# Mutations at the interface of a nanobody and a DUF192 protein

The target is a DUF192 domain-containing protein from Alloalcanivorax marinus.

Target sequence: MGDPQRPVRVEVASTPEQRARGLMERDRLAADAGMLFRFDPPAPAEQGFYMYRTRIPLDIAFLDADGRILDIQTMTPCDSRVAVLCRVYRPGQGYHQALEVNAGYFQRHGIRPGDRVHPARGDTCR

Starting nanobody (VHH): QVQLQESGGGLVQPGGSLRLSCAASGTILGFNATGWYRQAPGKERELVASIANPSDIKYAESVEGRFTISRDNVKNTLYLQMNSLKPEDTAMYYCRDLTFNSWGQGTQVTVSS

Modelled complex:
């Protein structure tokens, strides 16, 4: 998570179905938990995230292949019951990974674009 | 570069059926929601059907029960099956993937006797 010794326990979304579902319909996410999305091939700049059926606000960090944070945005739940009407959050460049955590997490821990997210033991990142 | 290409429109009699297709290139459909819109002459473009996943589909009230949206992720293609067509369904039909901020060329559907 940019600051060494701040592990985040992640679920990994690697398949198209896992990535599309993401953190939908969850009422809460533990303070040190998140979801890591992997894209192979990399996602183009136009491909963004939406908050359809996502009940909690999230922060998202868009990452390059090496885990460098390219952009951070705070996303709010979409109020629409019609998915195509939801806002899309885009980083403005291509990316290889994305990390979703509770809203405010990156600010609280002083994590900024340019910092790196590193793999850790098991299903954690730091 | 992402491109969407609609096809399958045409002239059909009232009560008839058509199946529209939308092929995508340069992306994989299904990450975000996709849908079909239509625009009749002199009117605003309106949402006809939206699909986020096979169990999360929404239709405009005017087409519910007659139109079916589906998506084939293997072929990377979005479909709209239109049954029991009425003259008021006459419009240019467009597909859209929410991920991308662009429209295809559209395919004309004309329902007349």
């Amino acid at each position: 998570m940019g600051d060494p010794q701040r592990p985040v326990r992640v679920e990994v979304a690697s398949t198209p179905e896992q990535r599309a579902r993401g953190l939908m319909e969850r009422d809460r996410l533990a303070a040190d938990a998140g979801m890591l999305f992997r894209f192979d091939p990399p996602a183009p700049a136009e491909q963004g995230f939406y908050m359809y059926r996502t009940r909690i606000p999230l922060d998202i960090a868009f990452l390059d292949a090496d885990g460098r944070i390219l952009d951070i945005q705070t996303m709010t739940p979409c109020d629409s019951r019609v998915a195509v009407l939801c806002r899309v959050y885009r980083p403005g460049q291509g990316y290889h990974q994305a990390l979703e955590v509770n809203a405010g997490y990156f600010q609280r821990h002083g994590i900024r674009p340019g910092d790196r997210v590193h793999p850790a033991r098991g299903d954690t990142c730091r | 570069q992402v491109q969407l290409q609609e096809s399958g429109g045409g002239l059909v009699q009232p009560g008839g059926s058509l199946r529209l297709s939308c092929a995508a290139s340069g992306t994989i459909l299904g990450f975000n929601a996709t849908g079909w819109y239509r625009q009749a002459p002199g009117k605003e473009r309106e949402l006809v059907a939206s699909i986020a996943n096979p169990s999360d589909i929404k239709y405009a009230e005017s087409v519910e029960g007659r139109f079916t949206i589906s998506r084939d992720n293997v072929k990377n293609t979005l479909y709209l099956q239109m049954n029991s067509l009425k003259p008021e369904d006459t419009a240019m039909y467009y597909c859209r993937d929410l991920t991308f901020n662009s429209w295809g060329q559209g395919t004309q559907v004309t329902v007349s006797s």

Numbering runs sequentially along each chain rather than by an antibody scheme. The site consists largely of target loops, bearing Gln47, Tyr50, Tyr52, Arg53 and Arg90, and a helical segment bearing Ala83 and Val84. The starting binder engages it through all three complementarity-determining regions (CDRs) and framework Leu47. Each variant is built on and compared with the reference, the best design so far. All structures and binding effects are computational estimates that experiments would have to confirm.

Variant 1. Binder Ala33 (CDR1), which contacts target Tyr50, Ala83 and Val84, mutates to Leu. Asp56 (CDR2), which hydrogen-bonds to target Tyr52 and forms a salt bridge with Arg53, mutates to Phe. Predicted binding is reduced, and no reliable pose emerges. Crowding or lost polar contacts could be responsible.

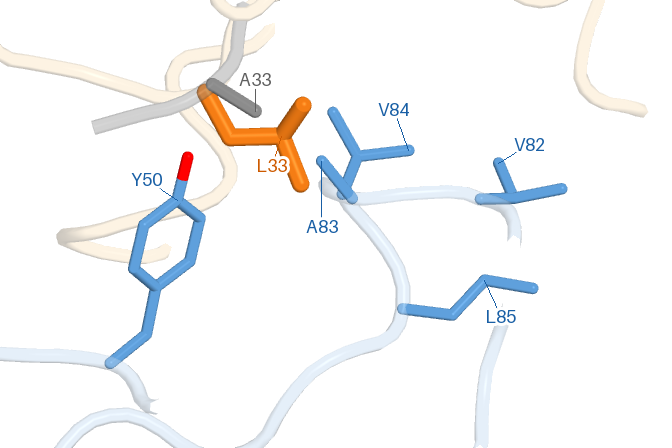
Ala33 to Leu overlaid on the earlier pose, with the old side chain gray, the new one orange, and target residues including Tyr50, Ala83 and Val84 blue. The close-ups each come from a single predicted structure, whose polar contacts are dashed; the discussion ignores those that don't recur across predictions.

Variant 2. The mutations are Lys58 to Tyr (CDR2) and Thr99 to Tyr (CDR3). Lys58 only grazes target Tyr52 and Arg81; Thr99 contacts target Gln47 and makes a backbone hydrogen bond with Arg90. This is a better predicted binder and becomes the reference. Tyr58 rests on target Val82, while Tyr99 keeps target Gln47 and bonds backbone to backbone with Gly48. Binder Phe31 shifts to target Pro16 and Glu17. Either mutation may supply the gain.

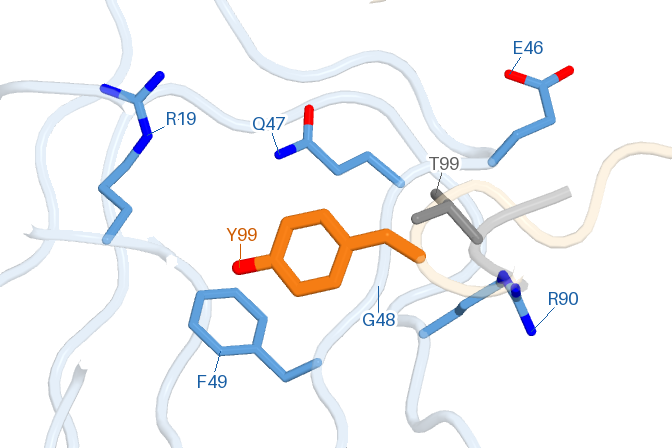
Thr99 to Tyr beside target Gln47, Gly48 and Arg90.

Variant 3. Leu98 to Ala shortens a CDR3 residue that lies against target Tyr50, Val84 and Val88 and shares a backbone hydrogen bond with Arg90. The variant scores below the reference. Ala98 retains only target Val84, suggesting that the lost contacts go uncompensated in this background.

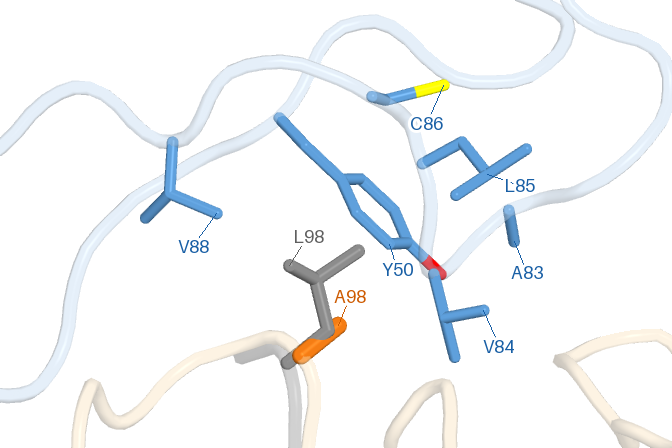
Leu98 to Ala near target Tyr50, Val84 and Val88.

Variant 4. Tyr99 to Ser and Phe100 to Glu alter CDR3 residues that both touch target Gln47, with Phe100 also reaching target Pro44. The pair is predicted to diminish binding. Ser99 engages target Glu46 and Arg90 but lacks the Gly48 bond, and Glu100 hardly reaches target Arg90. Loss of aromatic packing plausibly contributes.

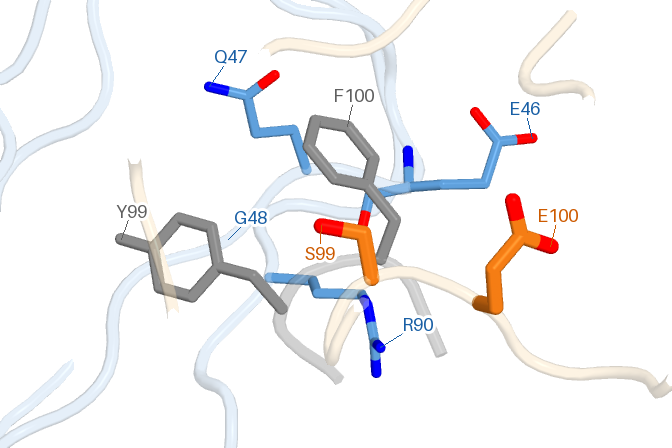
Tyr99 to Ser and Phe100 to Glu near target Glu46, Gln47 and Arg90, with the earlier binder overlaid on the new pose.

Variant 5. Asp56 to Met, Arg96 to Ala and Tyr99 to Thr are combined. Asp56 bonds to target Tyr52 and Arg53, Arg96 (CDR3) brushes target Val84, and Tyr99 bonds to target Gly48. Predicted binding is greatly reduced, with no dependable pose. The missing salt bridge is one candidate cause.

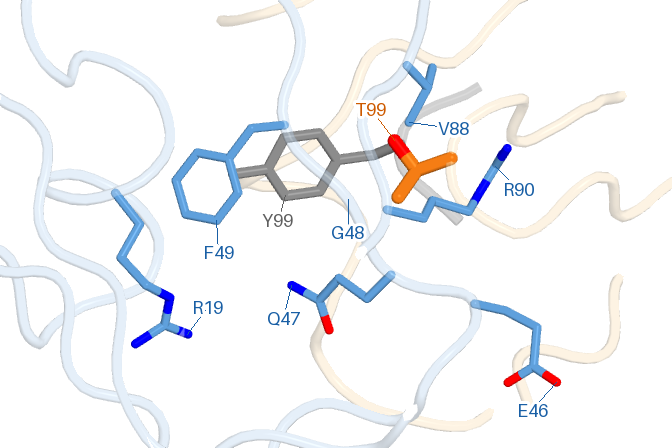
Tyr99 to Thr beside target Gln47, Gly48 and Arg90.

Variant 6. Phe31 to Met (CDR1), Tyr58 to Asp and Phe100 to Trp replace rings that rest, respectively, on target Pro16 and Glu17, on Val82, and on Pro44 and Gln47. The result is a much poorer predicted binder that cannot be placed confidently. Disturbing several packing sites at once may be too costly.

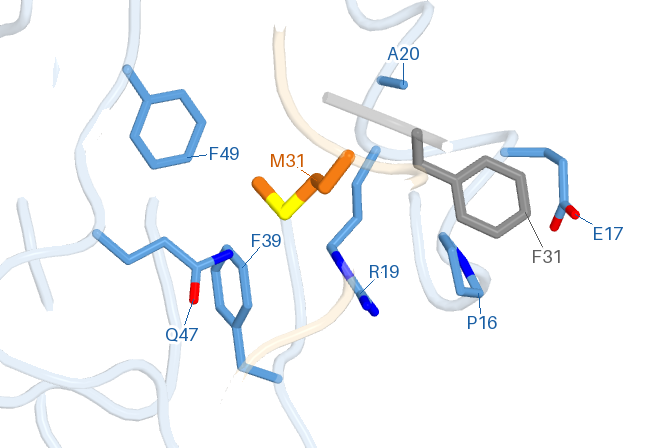
Phe31 to Met near target Pro16, Glu17 and Ala20.

Variant 7. Asp56 to Gln accompanies Phe100 to Tyr and Asn101 to Phe in CDR3. Asp56 pairs with target Arg53, Phe100 touches target Pro44, and Asn101 meets target Arg90. The set is predicted to be strongly deleterious, and its pose is uncertain. Neutral glutamine cannot preserve the salt bridge, although the other mutations may also matter.

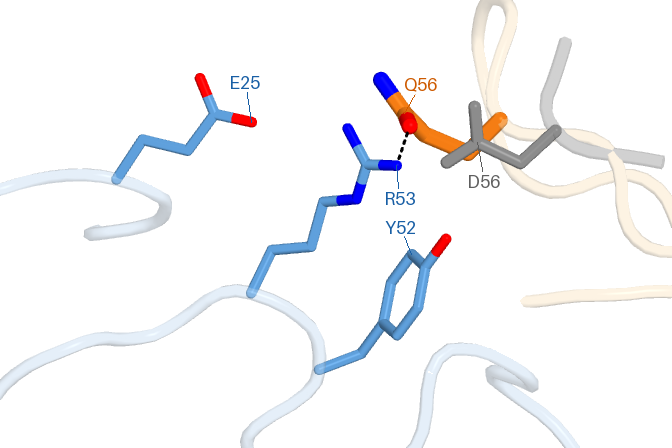
Asp56 to Gln near target Glu25, Tyr52 and Arg53.

Variant 8. The mutations are Thr34 to Val (CDR1), Leu98 to Trp and Phe100 to Tyr. Thr34 skims target Val84, Leu98 sits among target Tyr50, Val84 and Val88, and Phe100 meets target Pro44 and Gln47. The variant scores far below the reference and lacks a credible pose. Tryptophan may be too bulky, but its effect is not isolated.

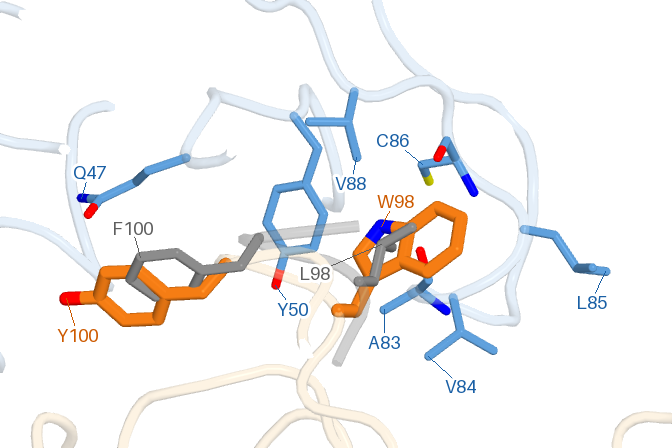
Leu98 to Trp and Phe100 to Tyr with target Gln47, Tyr50, Val84 and Val88.

Variant 9. Ala52 to Leu enlarges a CDR2 residue in marginal contact with target Tyr52 and Ala83. The mutation is predicted to be deleterious. Leu52 now presses against target Tyr52, but binder Ala33 loses target Tyr50, which may outweigh the added packing.

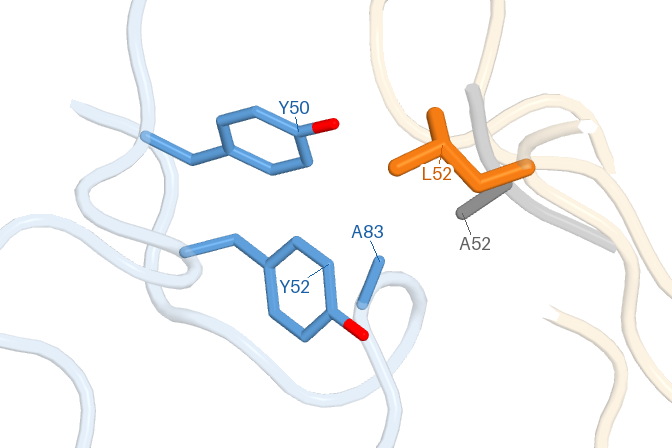
Ala52 to Leu beside target Tyr50, Tyr52 and Ala83.

Variant 10. Ala52 to Leu and Leu98 to Ala are combined with Tyr99 to Ile. Beforehand, Ala52 grazes target Tyr52, Leu98 contacts target Tyr50, Val84 and Val88, and Tyr99 engages target Gln47 and Gly48. Predicted binding is greatly improved, and all three mutations enter the reference. Leu52 meets target Tyr52, and Ala98 keeps target Val84. Ile99 lies against target Tyr50 while retaining the Gly48 bond. Both Ala98 and Ile99 make backbone hydrogen bonds with target Arg90, and binder Arg96 gains a bond to the target Val84 backbone. Since Leu52 and Ala98 were each unfavorable alone, their effects may depend on context: isoleucine perhaps takes over the packing against target Tyr50 that Leu98 provided.

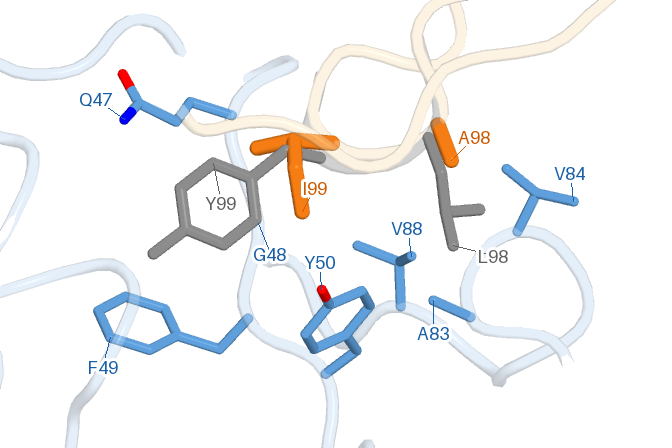
Tyr99 to Ile and Leu98 to Ala with target Gly48, Tyr50 and Val84.

Variant 11. Ile28 to Asp changes a CDR1 residue that lightly touches target Pro16. The variant is a poorer predicted binder. Asp28 makes no persistent contact, and a carboxylate probably suits the nonpolar proline ring less well.

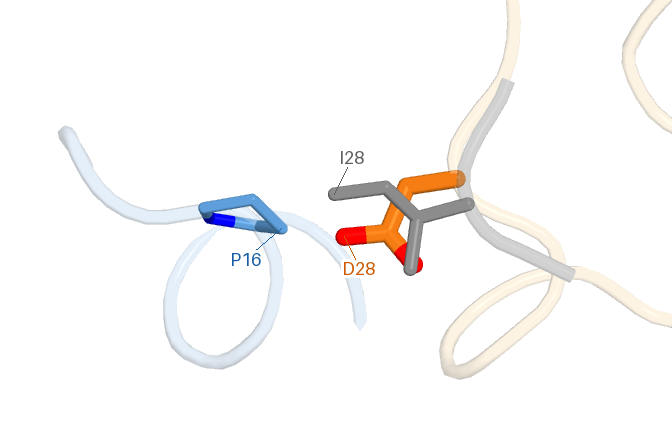
Ile28 to Asp near target Pro16.

Variant 12. Leu52 to Trp, Asp56 to Lys and Ile99 to Ala affect contacts with target Tyr52, Arg53 and Tyr50, respectively. Together they are predicted to diminish binding sharply, leaving the pose unresolved. Lysine could repel target Arg53, while the other mutations could disrupt packing.

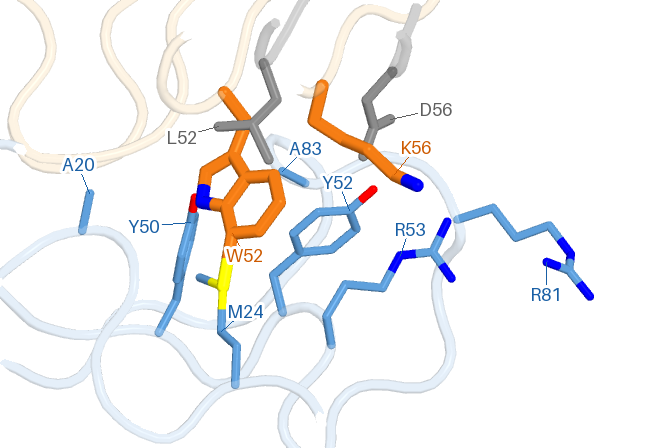
Leu52 to Trp and Asp56 to Lys near target Tyr50, Tyr52 and Arg53.

Variant 13. Ala98 to Asn alters a residue that touches target Val84 and shares a backbone hydrogen bond with Arg90. It scores far below the reference. Asn98 keeps both contacts and adds a bond to the target Val84 backbone, but binder Ala33 loses target Tyr50 and binder Ile99 loses target Arg90. The larger, polar side chain appears to gain its hydrogen bond at its neighbors' expense.

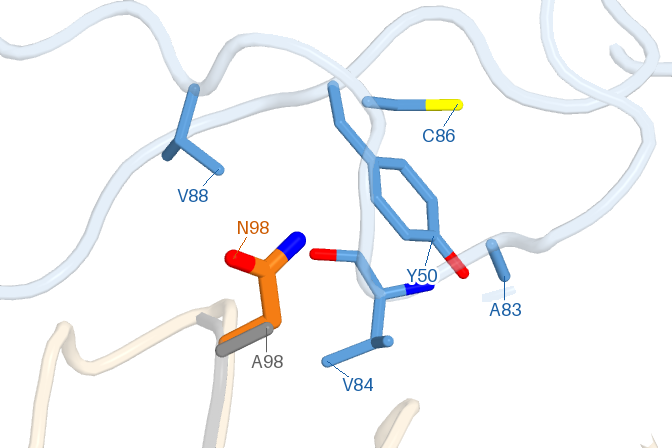
Ala98 to Asn among target Tyr50, Val84 and Val88.

Variant 14. Leu52 to Glu and Asn101 to His replace one residue resting on target Tyr52 and another scarcely reaching Arg90. Predicted binding is much reduced, and no trustworthy pose results. A charge in place of leucine's nonpolar contact may be unfavorable, though histidine could contribute.

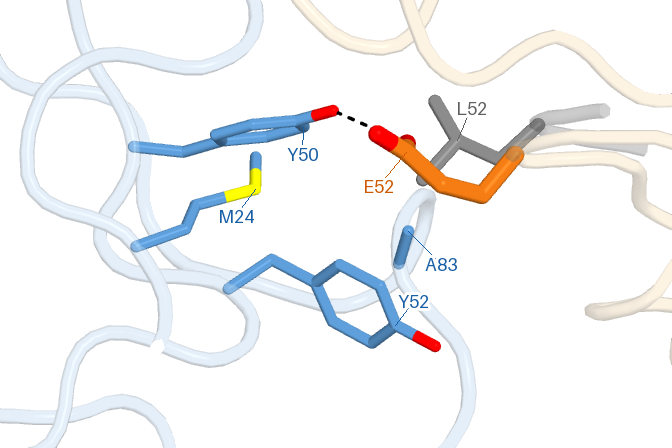
Leu52 to Glu near target Tyr50, Tyr52 and Ala83.

Variant 15. Ala33 to Pro modifies the CDR1 contact with target Tyr50, Ala83 and Val84. The mutation is predicted to boost binding and is carried forward. Pro33 keeps the same partners, while binder Ile28 settles against target Pro16 and binder Leu52 against target Ala83. Proline's restricted backbone may hold the loop in a favorable shape.

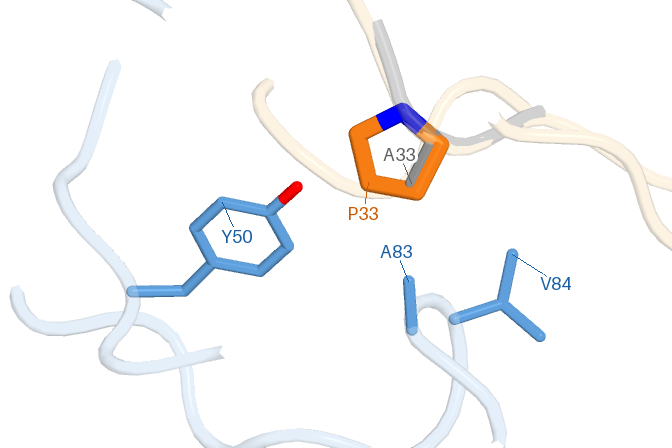
Ala33 to Pro beside target Tyr50, Ala83 and Val84.

Variant 16. Leu29 to Phe changes a CDR1 residue with no consistent target contact. Predicted binding is essentially unchanged, and the reference stands. Phe29 also finds no lasting partner, which likely explains the neutrality.

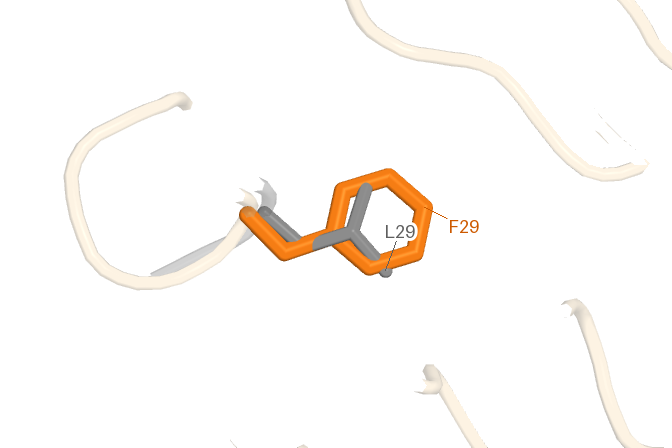
Leu29 to Phe, with no target residue close enough to draw.

Variant 17. Phe31 to Ser is paired with Pro33 to Phe. Phe31 covers target Pro16, Glu17 and Ala20, and Pro33 sits against target Tyr50, Ala83 and Val84. The variant is a far poorer predicted binder, without a well-defined pose. Lost packing at position 31, crowding at 33, or both may account for this.

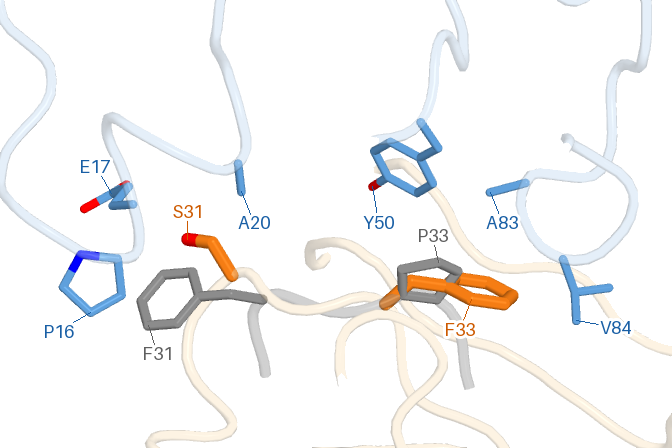
Pro33 to Phe and Phe31 to Ser with target Pro16, Glu17, Tyr50 and Val84.

Variant 18. Asp56 to Gly removes the side chain that bonds to target Tyr52 and Arg53. Predicted binding is reduced. Gly56 makes no stable contact, and binder Arg96 loses its bond to target Val84, suggesting that aspartate helps seat the wider interface.

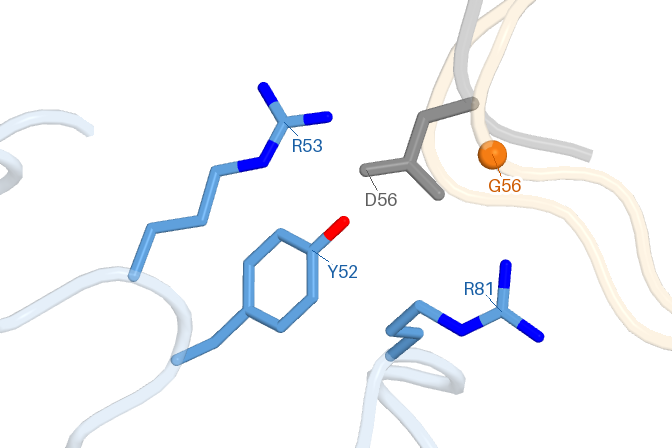
Asp56 to Gly near target Tyr52, Arg53 and Arg81.

Variant 19. Asp56 to Tyr replaces the same partner of target Tyr52 and Arg53 with an aromatic residue. The variant scores below the reference. Tyr56 lies against and hydrogen-bonds to target Arg53, but this apparently cannot replace the salt bridge and the bond to target Tyr52.

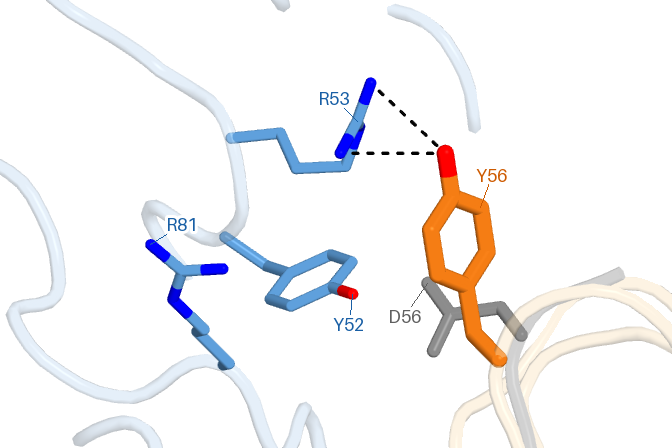
Asp56 to Tyr near target Tyr52, Arg53 and Arg81.

The best design overall is variant 15, a far better predicted binder than the starting nanobody, with a confidently modelled interface. It carries Ala33 to Pro, Ala52 to Leu, Lys58 to Tyr, Leu98 to Ala and Thr99 to Ile.

Final sequence: QVQLQESGGGLVQPGGSLRLSCAASGTILGFNPTGWYRQAPGKERELVASILNPSDIYYAESVEGRFTISRDNVKNTLYLQMNSLKPEDTAMYYCRDAIFNSWGQGTQVTVSS

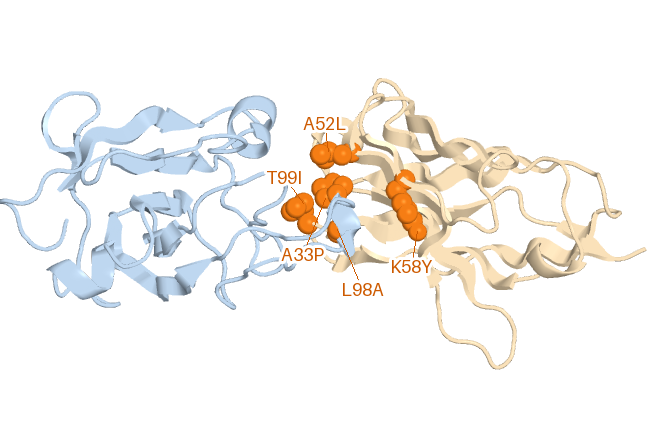
The final complex, with the target pale blue, the binder pale orange and side chains that differ from the start as orange spheres.

The predictions favor close, mostly nonpolar packing around target Tyr50, Ala83 and Val84. A compact proline suits binder position 33, and a small Ala98 works in combination with branched, hydrophobic Ile99 and Leu52. Binder Leu47, Ser50 and Arg96 also meet target Val84. Around this core, binder Ile28 and Phe31 cover target Pro16, binder Tyr58 covers target Val82, and binder Phe100 covers target Pro44, although none of these rings is tested alone. The favored polar anchors are an acidic Asp56 facing target Tyr52 and Arg53, and CDR3 backbone bonds with target Gly48 and Arg90. In the binder, the predictions argue against replacing Asp56 and against aspartate at 28 or asparagine at 98. Less certainly, because the evidence comes from combined mutations, they also disfavor bulky residues at 33, tryptophan at 52 or 98, and acidic residues at the packing positions 52, 58 and 100.